Mutating an antibody Fv against AlpA

A loop proline, approached by several antibody side chains at once, is the landmark of this site on the prophage CP4-57 regulatory protein (AlpA) of Caballeronia arationis. All structures and binding outcomes described here are computed, not measured.

Target sequence: MSEQIEAKRGPGRPRNIQEPDLPAEAVKPLRVININGIASKIGRSRTTARRLANSDPDFPTSFKLVGNEAWLEEDFDAYLRMKARRAQEAKRAKREGADDAA

Starting Fv: VH: EVKLDETGGGLVQPGRPMKLSCVASGFFFNFHIMNWVRQSPEKGLEWVAQINTKSLGGETYYSDSVKGRFTISRDDSKSSVYLQMNNLRAEDMGIYYCTSQTNGRFYWGQGTLVTVSA VL: DVVMTQTPLSLPVSLGDQASISCRSSQSLVLEDGINYLHWYLQKPGQSPKLLIYKADERASGVPDRFSGSGSGTDFTLKISRVEAEDLGVYFCSQDYQLPITFGGGTKLEIK

Numbering runs sequentially along each chain, without an antibody scheme. H: and L: mark the heavy and light chains, and unprefixed residues, such as that proline, Pro57, belong to the target. Each mutant is built on and compared with the template, the best design so far.

The first mutant is L:Y37T + L:Y54R. L:Tyr37, in CDR-L1, rests against Lys64, while framework L:Tyr54 contacts Asn54 and hydrogen-bonds to its backbone. With this pair, the binder ends up with far worse predicted binding. No reliable pose emerges, so contacts cannot explain the loss or apportion it.

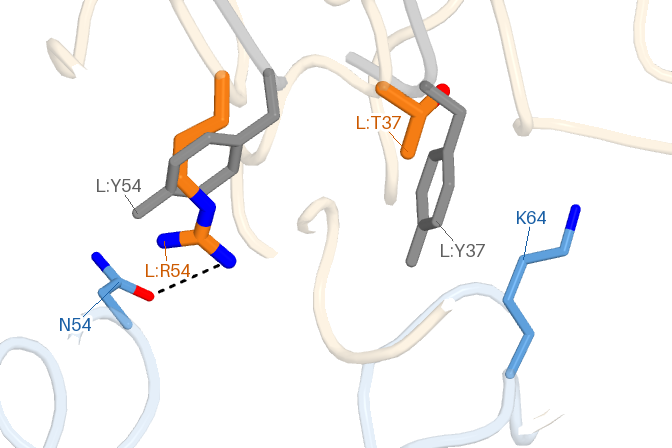
L:Y37T + L:Y54R near Asn54 and Lys64, with old side chains gray, new ones orange and target residues blue. Throughout, dashed lines are the polar contacts of just the one model drawn; the text goes by what most predictions agree on, which may be fewer bonds.

H:F28D changes a CDR-H1 residue that lies against Asp58 and Met82, its backbone hydrogen-bonded to Asp58. This variant is expected to bind far less avidly than the template. The backbone bond survives, but the packing disappears. Losing a hydrophobic contact and placing a carboxylate near Asp58 probably both hurt.

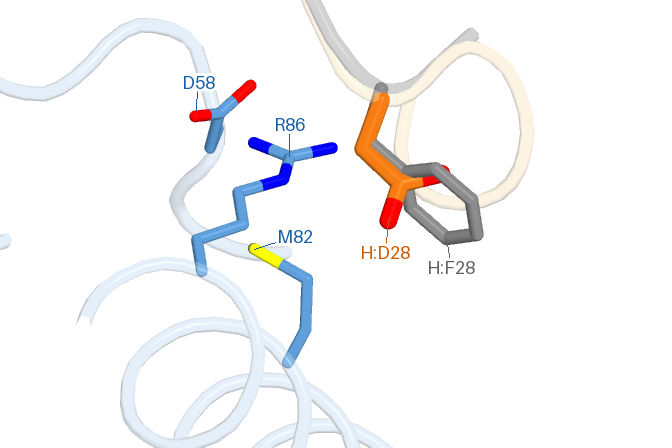
H:F28D with Asp58, Met82 and Arg86.

In L:L31F + L:D96S, the CDR-L1 leucine starts against Lys64 and Gly67, and the CDR-L3 aspartate bonds to Lys64 through its backbone. When modeled, the pair appears to impair binding severely. L:Phe31 keeps the leucine's partners, whereas L:Ser96 makes no lasting contact. The lost bond or the bulkier ring could be responsible.

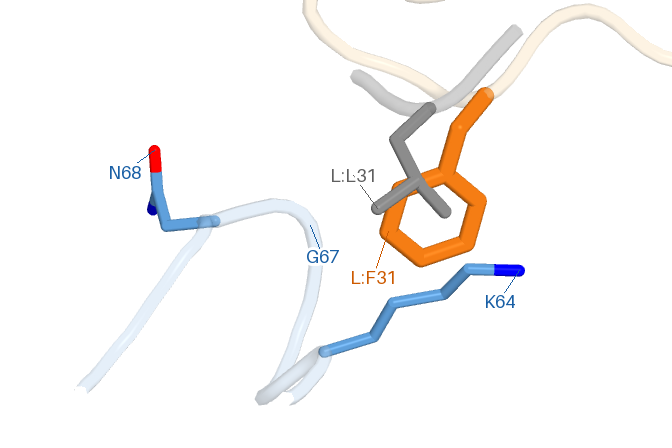
L:L31F with Lys64, Gly67 and Asn68.

L:D33L replaces a CDR-L1 aspartate that touches Asn68 and hydrogen-bonds to the Glu69 backbone. The prediction: a worse binder. Leucine finds no stable partner, and the neighboring L:Glu32 loses its backbone bond to Gly67. A polar side chain here may help seat the loop.

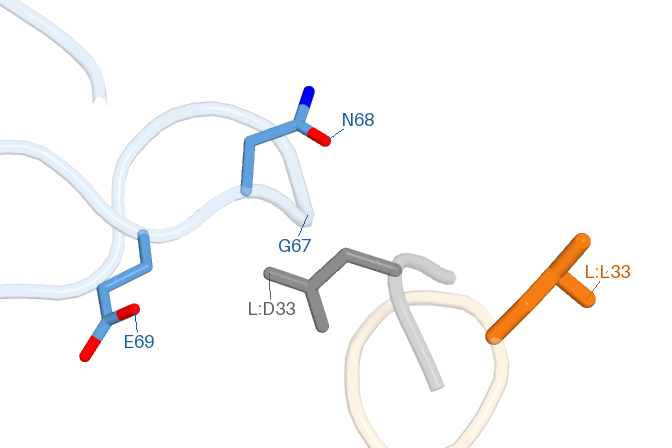
L:D33L with Gly67, Asn68 and Glu69.

H:H32I alters the CDR-H1 histidine that hydrogen-bonds to the Pro57 backbone. The computed effect is strongly unfavorable for binding. Isoleucine only grazes Pro57 and Phe59, and CDR-H3 loses its packing against Thr61. A hydrocarbon side chain cannot donate a hydrogen bond to a carbonyl, which likely loosens this patch.

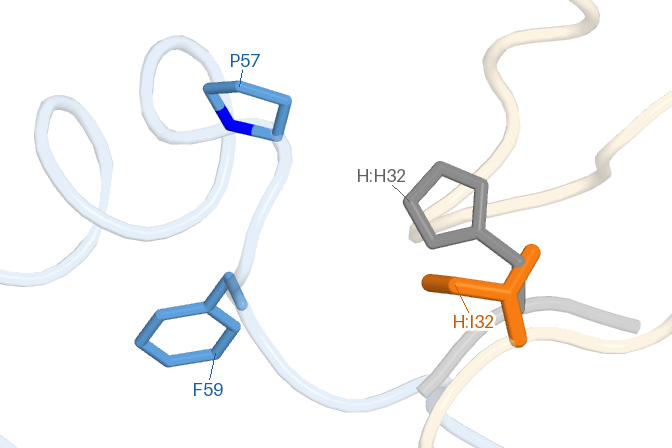
H:H32I near Pro57 and Phe59, with the old binder overlaid on the new pose.

H:R105S + L:D33E spans both chains. H:Arg105, in CDR-H3, lies along Asn54 and Ser55 and bonds to the Asn54 backbone, while L:Asp33 meets Asn68 and Glu69. For this pair, predicted binding is higher, and it becomes the template. H:Ser105 settles against Pro57 and L:Glu33 forms a salt bridge with Arg50, although CDR-H3 gives up bonds to Phe59 and Trp71. Glutamate's longer reach and serine's small size may each help, but their contributions cannot be separated here.

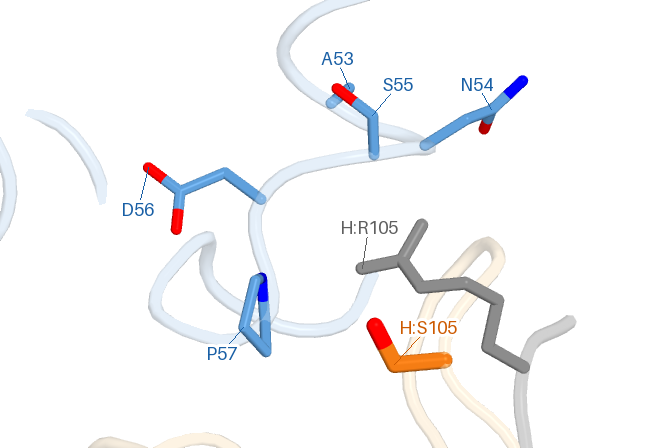
H:R105S beside the target stretch from Ala53 to Pro57.

L:E32N changes a CDR-L1 glutamate that now only brushes Gly67 and Asn68. As for this mutation, the binder ends up with better predicted binding, and the change is carried forward. L:Asn32 nestles against Gly67 with a hydrogen bond between their backbones, and H:Asn103 gains contact with Trp71. A shorter, neutral side chain probably lets this acidic loop approach more closely.

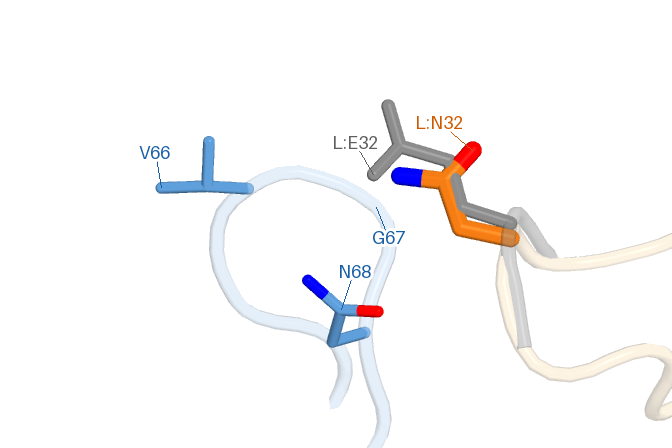
L:E32N near Val66, Gly67 and Asn68, with the old binder overlaid on the new pose.

Next comes L:E33D + L:Y97F. In this template L:Glu33 touches Asn68 and sits near the like-charged Glu69, while L:Tyr97, in CDR-L3, bonds to Lys64 through its backbone. The variant is expected to bind less avidly than the template. L:Asp33 loses Asn68 yet stays near Glu69, and L:Phe97 keeps the bond and leans on Lys64. The shorter acid may retain the repulsion without the compensating contact, though either mutation could contribute.

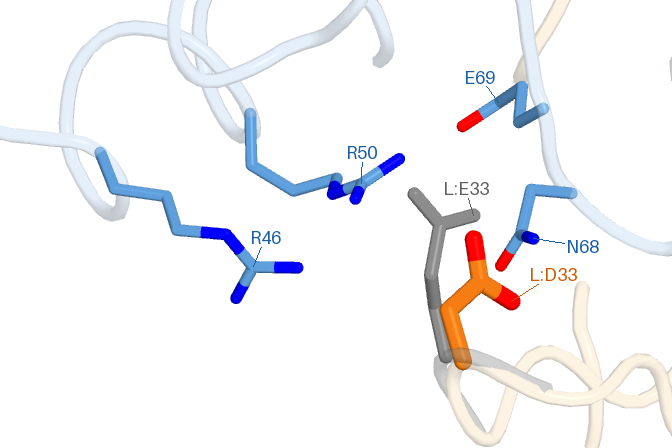
L:E33D with Arg46, Arg50, Asn68 and Glu69.

H:F28Y + H:S55K alters the ring resting on Asp58 and Met82, along with a CDR-H2 serine hydrogen-bonded to Asp75. As modeled, the combination appears to impair binding greatly. H:Tyr28 keeps the old contacts, and H:Lys55 makes salt bridges to Glu74 and Asp75. These contacts do not explain the loss, a reminder that added salt bridges guarantee nothing.

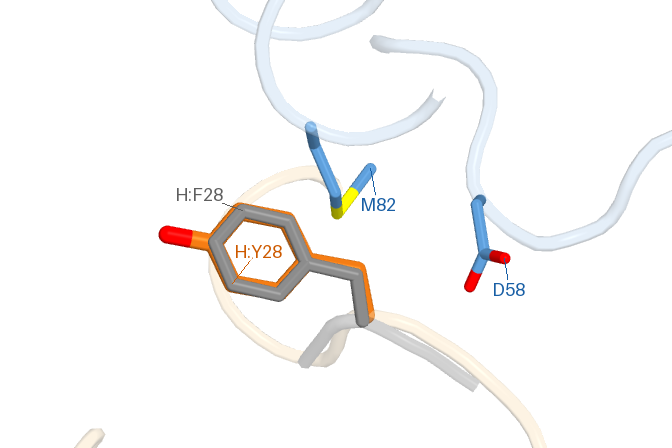
H:F28Y with Asp58 and Met82.

H:T53L enlarges a CDR-H2 threonine that scarcely reaches Thr61. The computed result: a worse binder. Leucine only skims Thr61 and Asp75, while H:Asn103 trades Glu69 and Trp71 for backbone bonds to Ala53 and Pro60. The extra hydrophobic bulk seems to find nothing to fill, but the cause is unclear.

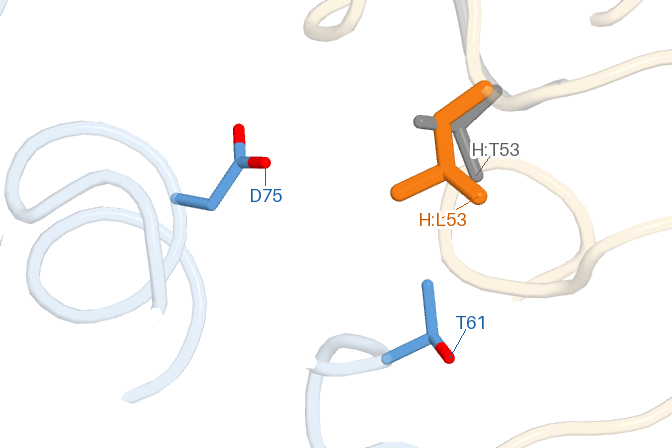
H:T53L with Thr61 and Asp75.

H:S105Y replaces the CDR-H3 serine, here in only glancing contact with Asn54, Asp56 and Pro57. The predicted effect is unfavorable for binding. Tyrosine lies on Asn54 and Ser55 and bonds to the Ser55 backbone. The original arginine covered the same residues, which suggests that a large side chain here costs more than its contacts return.

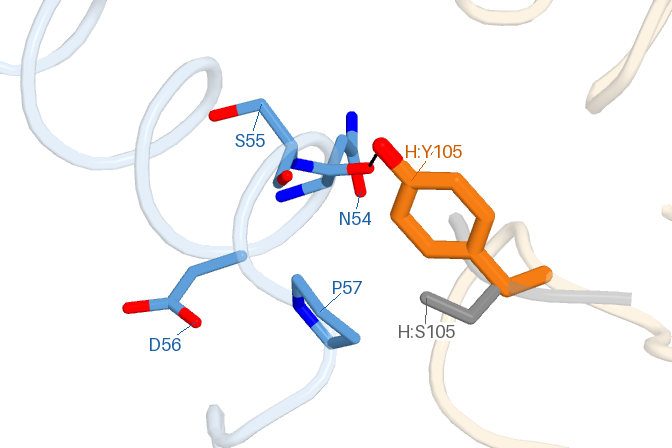
H:S105Y with Asn54, Ser55, Asp56 and Pro57.

L:L31Q + L:Y37F changes CDR-L1 residues that both touch Lys64, the leucine also reaching Gly67, Asn68 and Glu69. For this mutant, modeled binding is much lower. L:Gln31 retains only Gly67, L:Phe37 has no persistent contact, and L:Ile35 leaves Glu69. Weaker packing around Lys64 is a plausible cause, though neither mutation is tested alone.

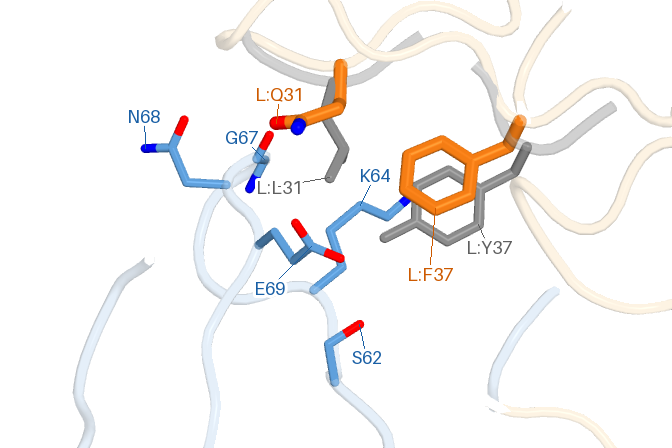
L:L31Q + L:Y37F with Ser62, Lys64, Gly67, Asn68 and Glu69.

H:G104P substitutes a CDR-H3 glycine at the fringe of Ala53 and Asn54. With proline, the binder ends up binding far worse in the prediction. H:Pro104 touches Asn54, but H:Thr102 comes off Thr61, H:Asn103 off Trp71 and H:Phe31 off Phe59. Proline's restricted backbone probably distorts the loop.

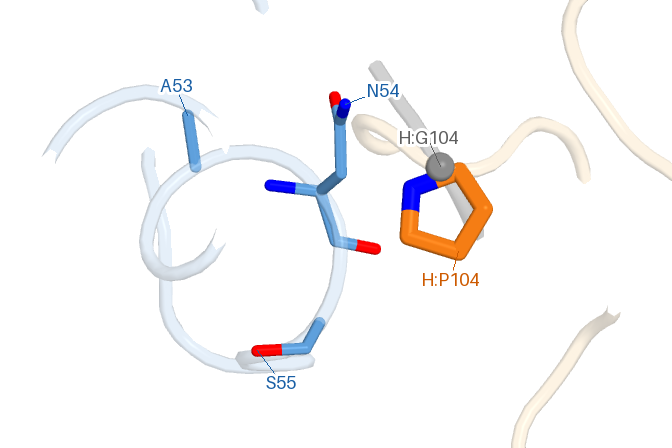
H:G104P with Ala53, Asn54 and Ser55.

H:T102N changes the CDR-H3 threonine that sits against Thr61. This variant is predicted to bind more avidly than the template, and takes its place. H:Asn102 keeps that contact and adds hydrogen bonds to the backbones of Asp56, Pro57 and Phe59, while H:Asn103 shifts from Glu69 and Trp71 toward Ala53 and Pro60. An amide reaches farther than threonine's hydroxyl and offers both donor and acceptor groups, which apparently suits this exposed backbone.

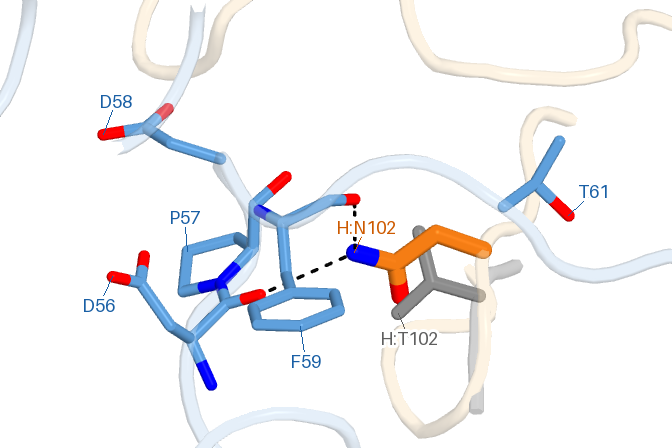
H:T102N with Asp56, Pro57, Asp58, Phe59 and Thr61.

H:F27L exchanges a CDR-H1 ring that lies against Pro57. What is modeled here appears to impair binding. Leucine still touches Pro57, but H:Asn102 loses its bond to Asp56. Aromatic faces pair well with proline rings, and leucine may hold the target loop less precisely.

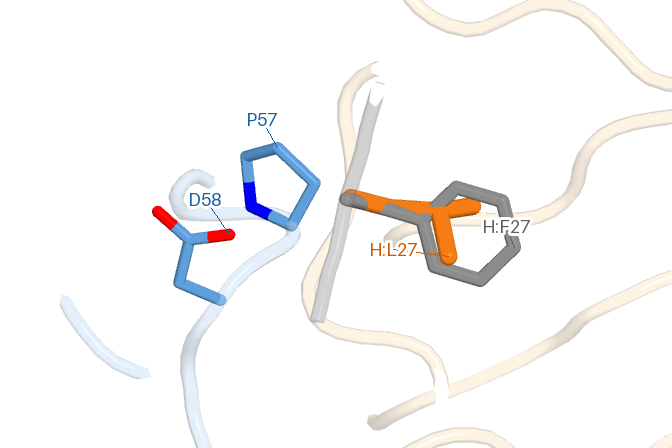
H:F27L with Pro57 and Asp58.

L:Y97F, now alone, removes the hydroxyl from a tyrosine that rests on Lys64 and bonds to it through the backbone. The prediction: essentially no change in binding, so the template stays. Phenylalanine preserves both interactions, while L:Glu33 moves from Arg50 to Glu69. The hydroxyl seems dispensable, which points to L:E33D as the likelier liability in the earlier pair, although the template has since changed.

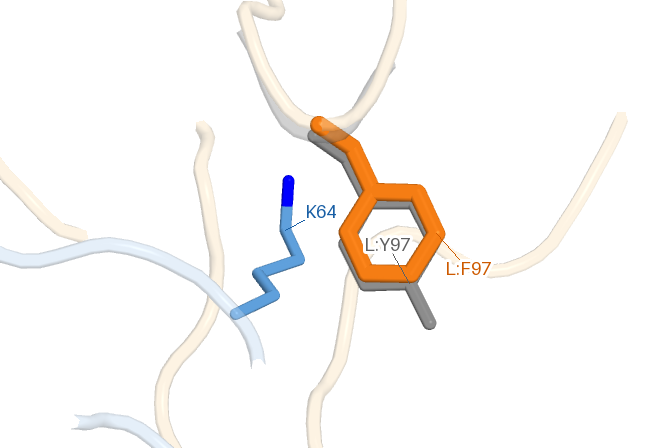
L:Y97F with Lys64.

The best design overall carries H:T102N + H:R105S + L:E32N + L:D33E. It is predicted to bind far better than the starting Fv, with a confidently modeled interface.

Final Fv: VH: EVKLDETGGGLVQPGRPMKLSCVASGFFFNFHIMNWVRQSPEKGLEWVAQINTKSLGGETYYSDSVKGRFTISRDDSKSSVYLQMNNLRAEDMGIYYCTSQNNGSFYWGQGTLVTVSA VL: DVVMTQTPLSLPVSLGDQASISCRSSQSLVLNEGINYLHWYLQKPGQSPKLLIYKADERASGVPDRFSGSGSGTDFTLKISRVEAEDLGVYFCSQDYQLPITFGGGTKLEIK

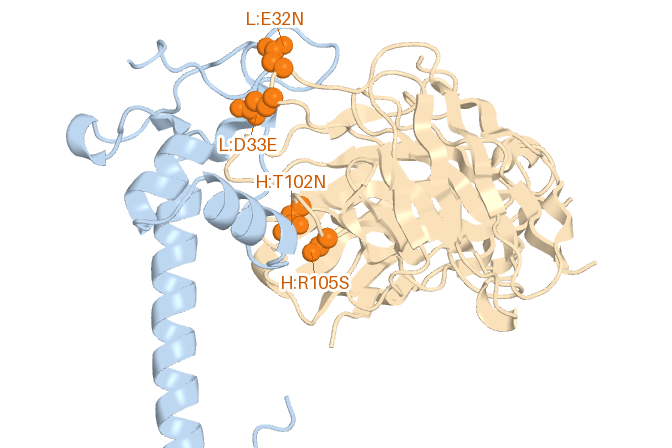
The final complex, with the target pale blue, the binder pale orange and side chains that differ from the start as orange spheres.

The predictions favor a heavy chain that combines aromatic packing with hydrogen bonds to the target backbone. H:Phe27 covers Pro57, H:Phe28 meets Asp58 and Met82, and H:Phe31 lies against Phe59, Pro60 and Tyr79. H:His32, H:Asn102 and H:Asn103 supply polar groups to the backbone between Ala53 and Ser62. Beside them, glycine at H:104 and a small residue at H:105 fare best among those tried.

On the light chain, the predictions favor keeping L:Leu31 and L:Tyr37 around Lys64, with either tyrosine or phenylalanine at L:97. They also favor a neutral asparagine at L:32 against Gly67, and probably glutamate at L:33 near Arg50 and Asn68, although its salt bridge comes and goes.

The models disfavor replacing the tested CDR-H1 rings with acidic or aliphatic groups, exchanging hydrogen-bonding side chains for hydrocarbons, and putting proline at H:104. Added bulk or charge can create contacts while predicted binding falls. The clearest single gains come from modest amide residues placed against the target's loop backbone.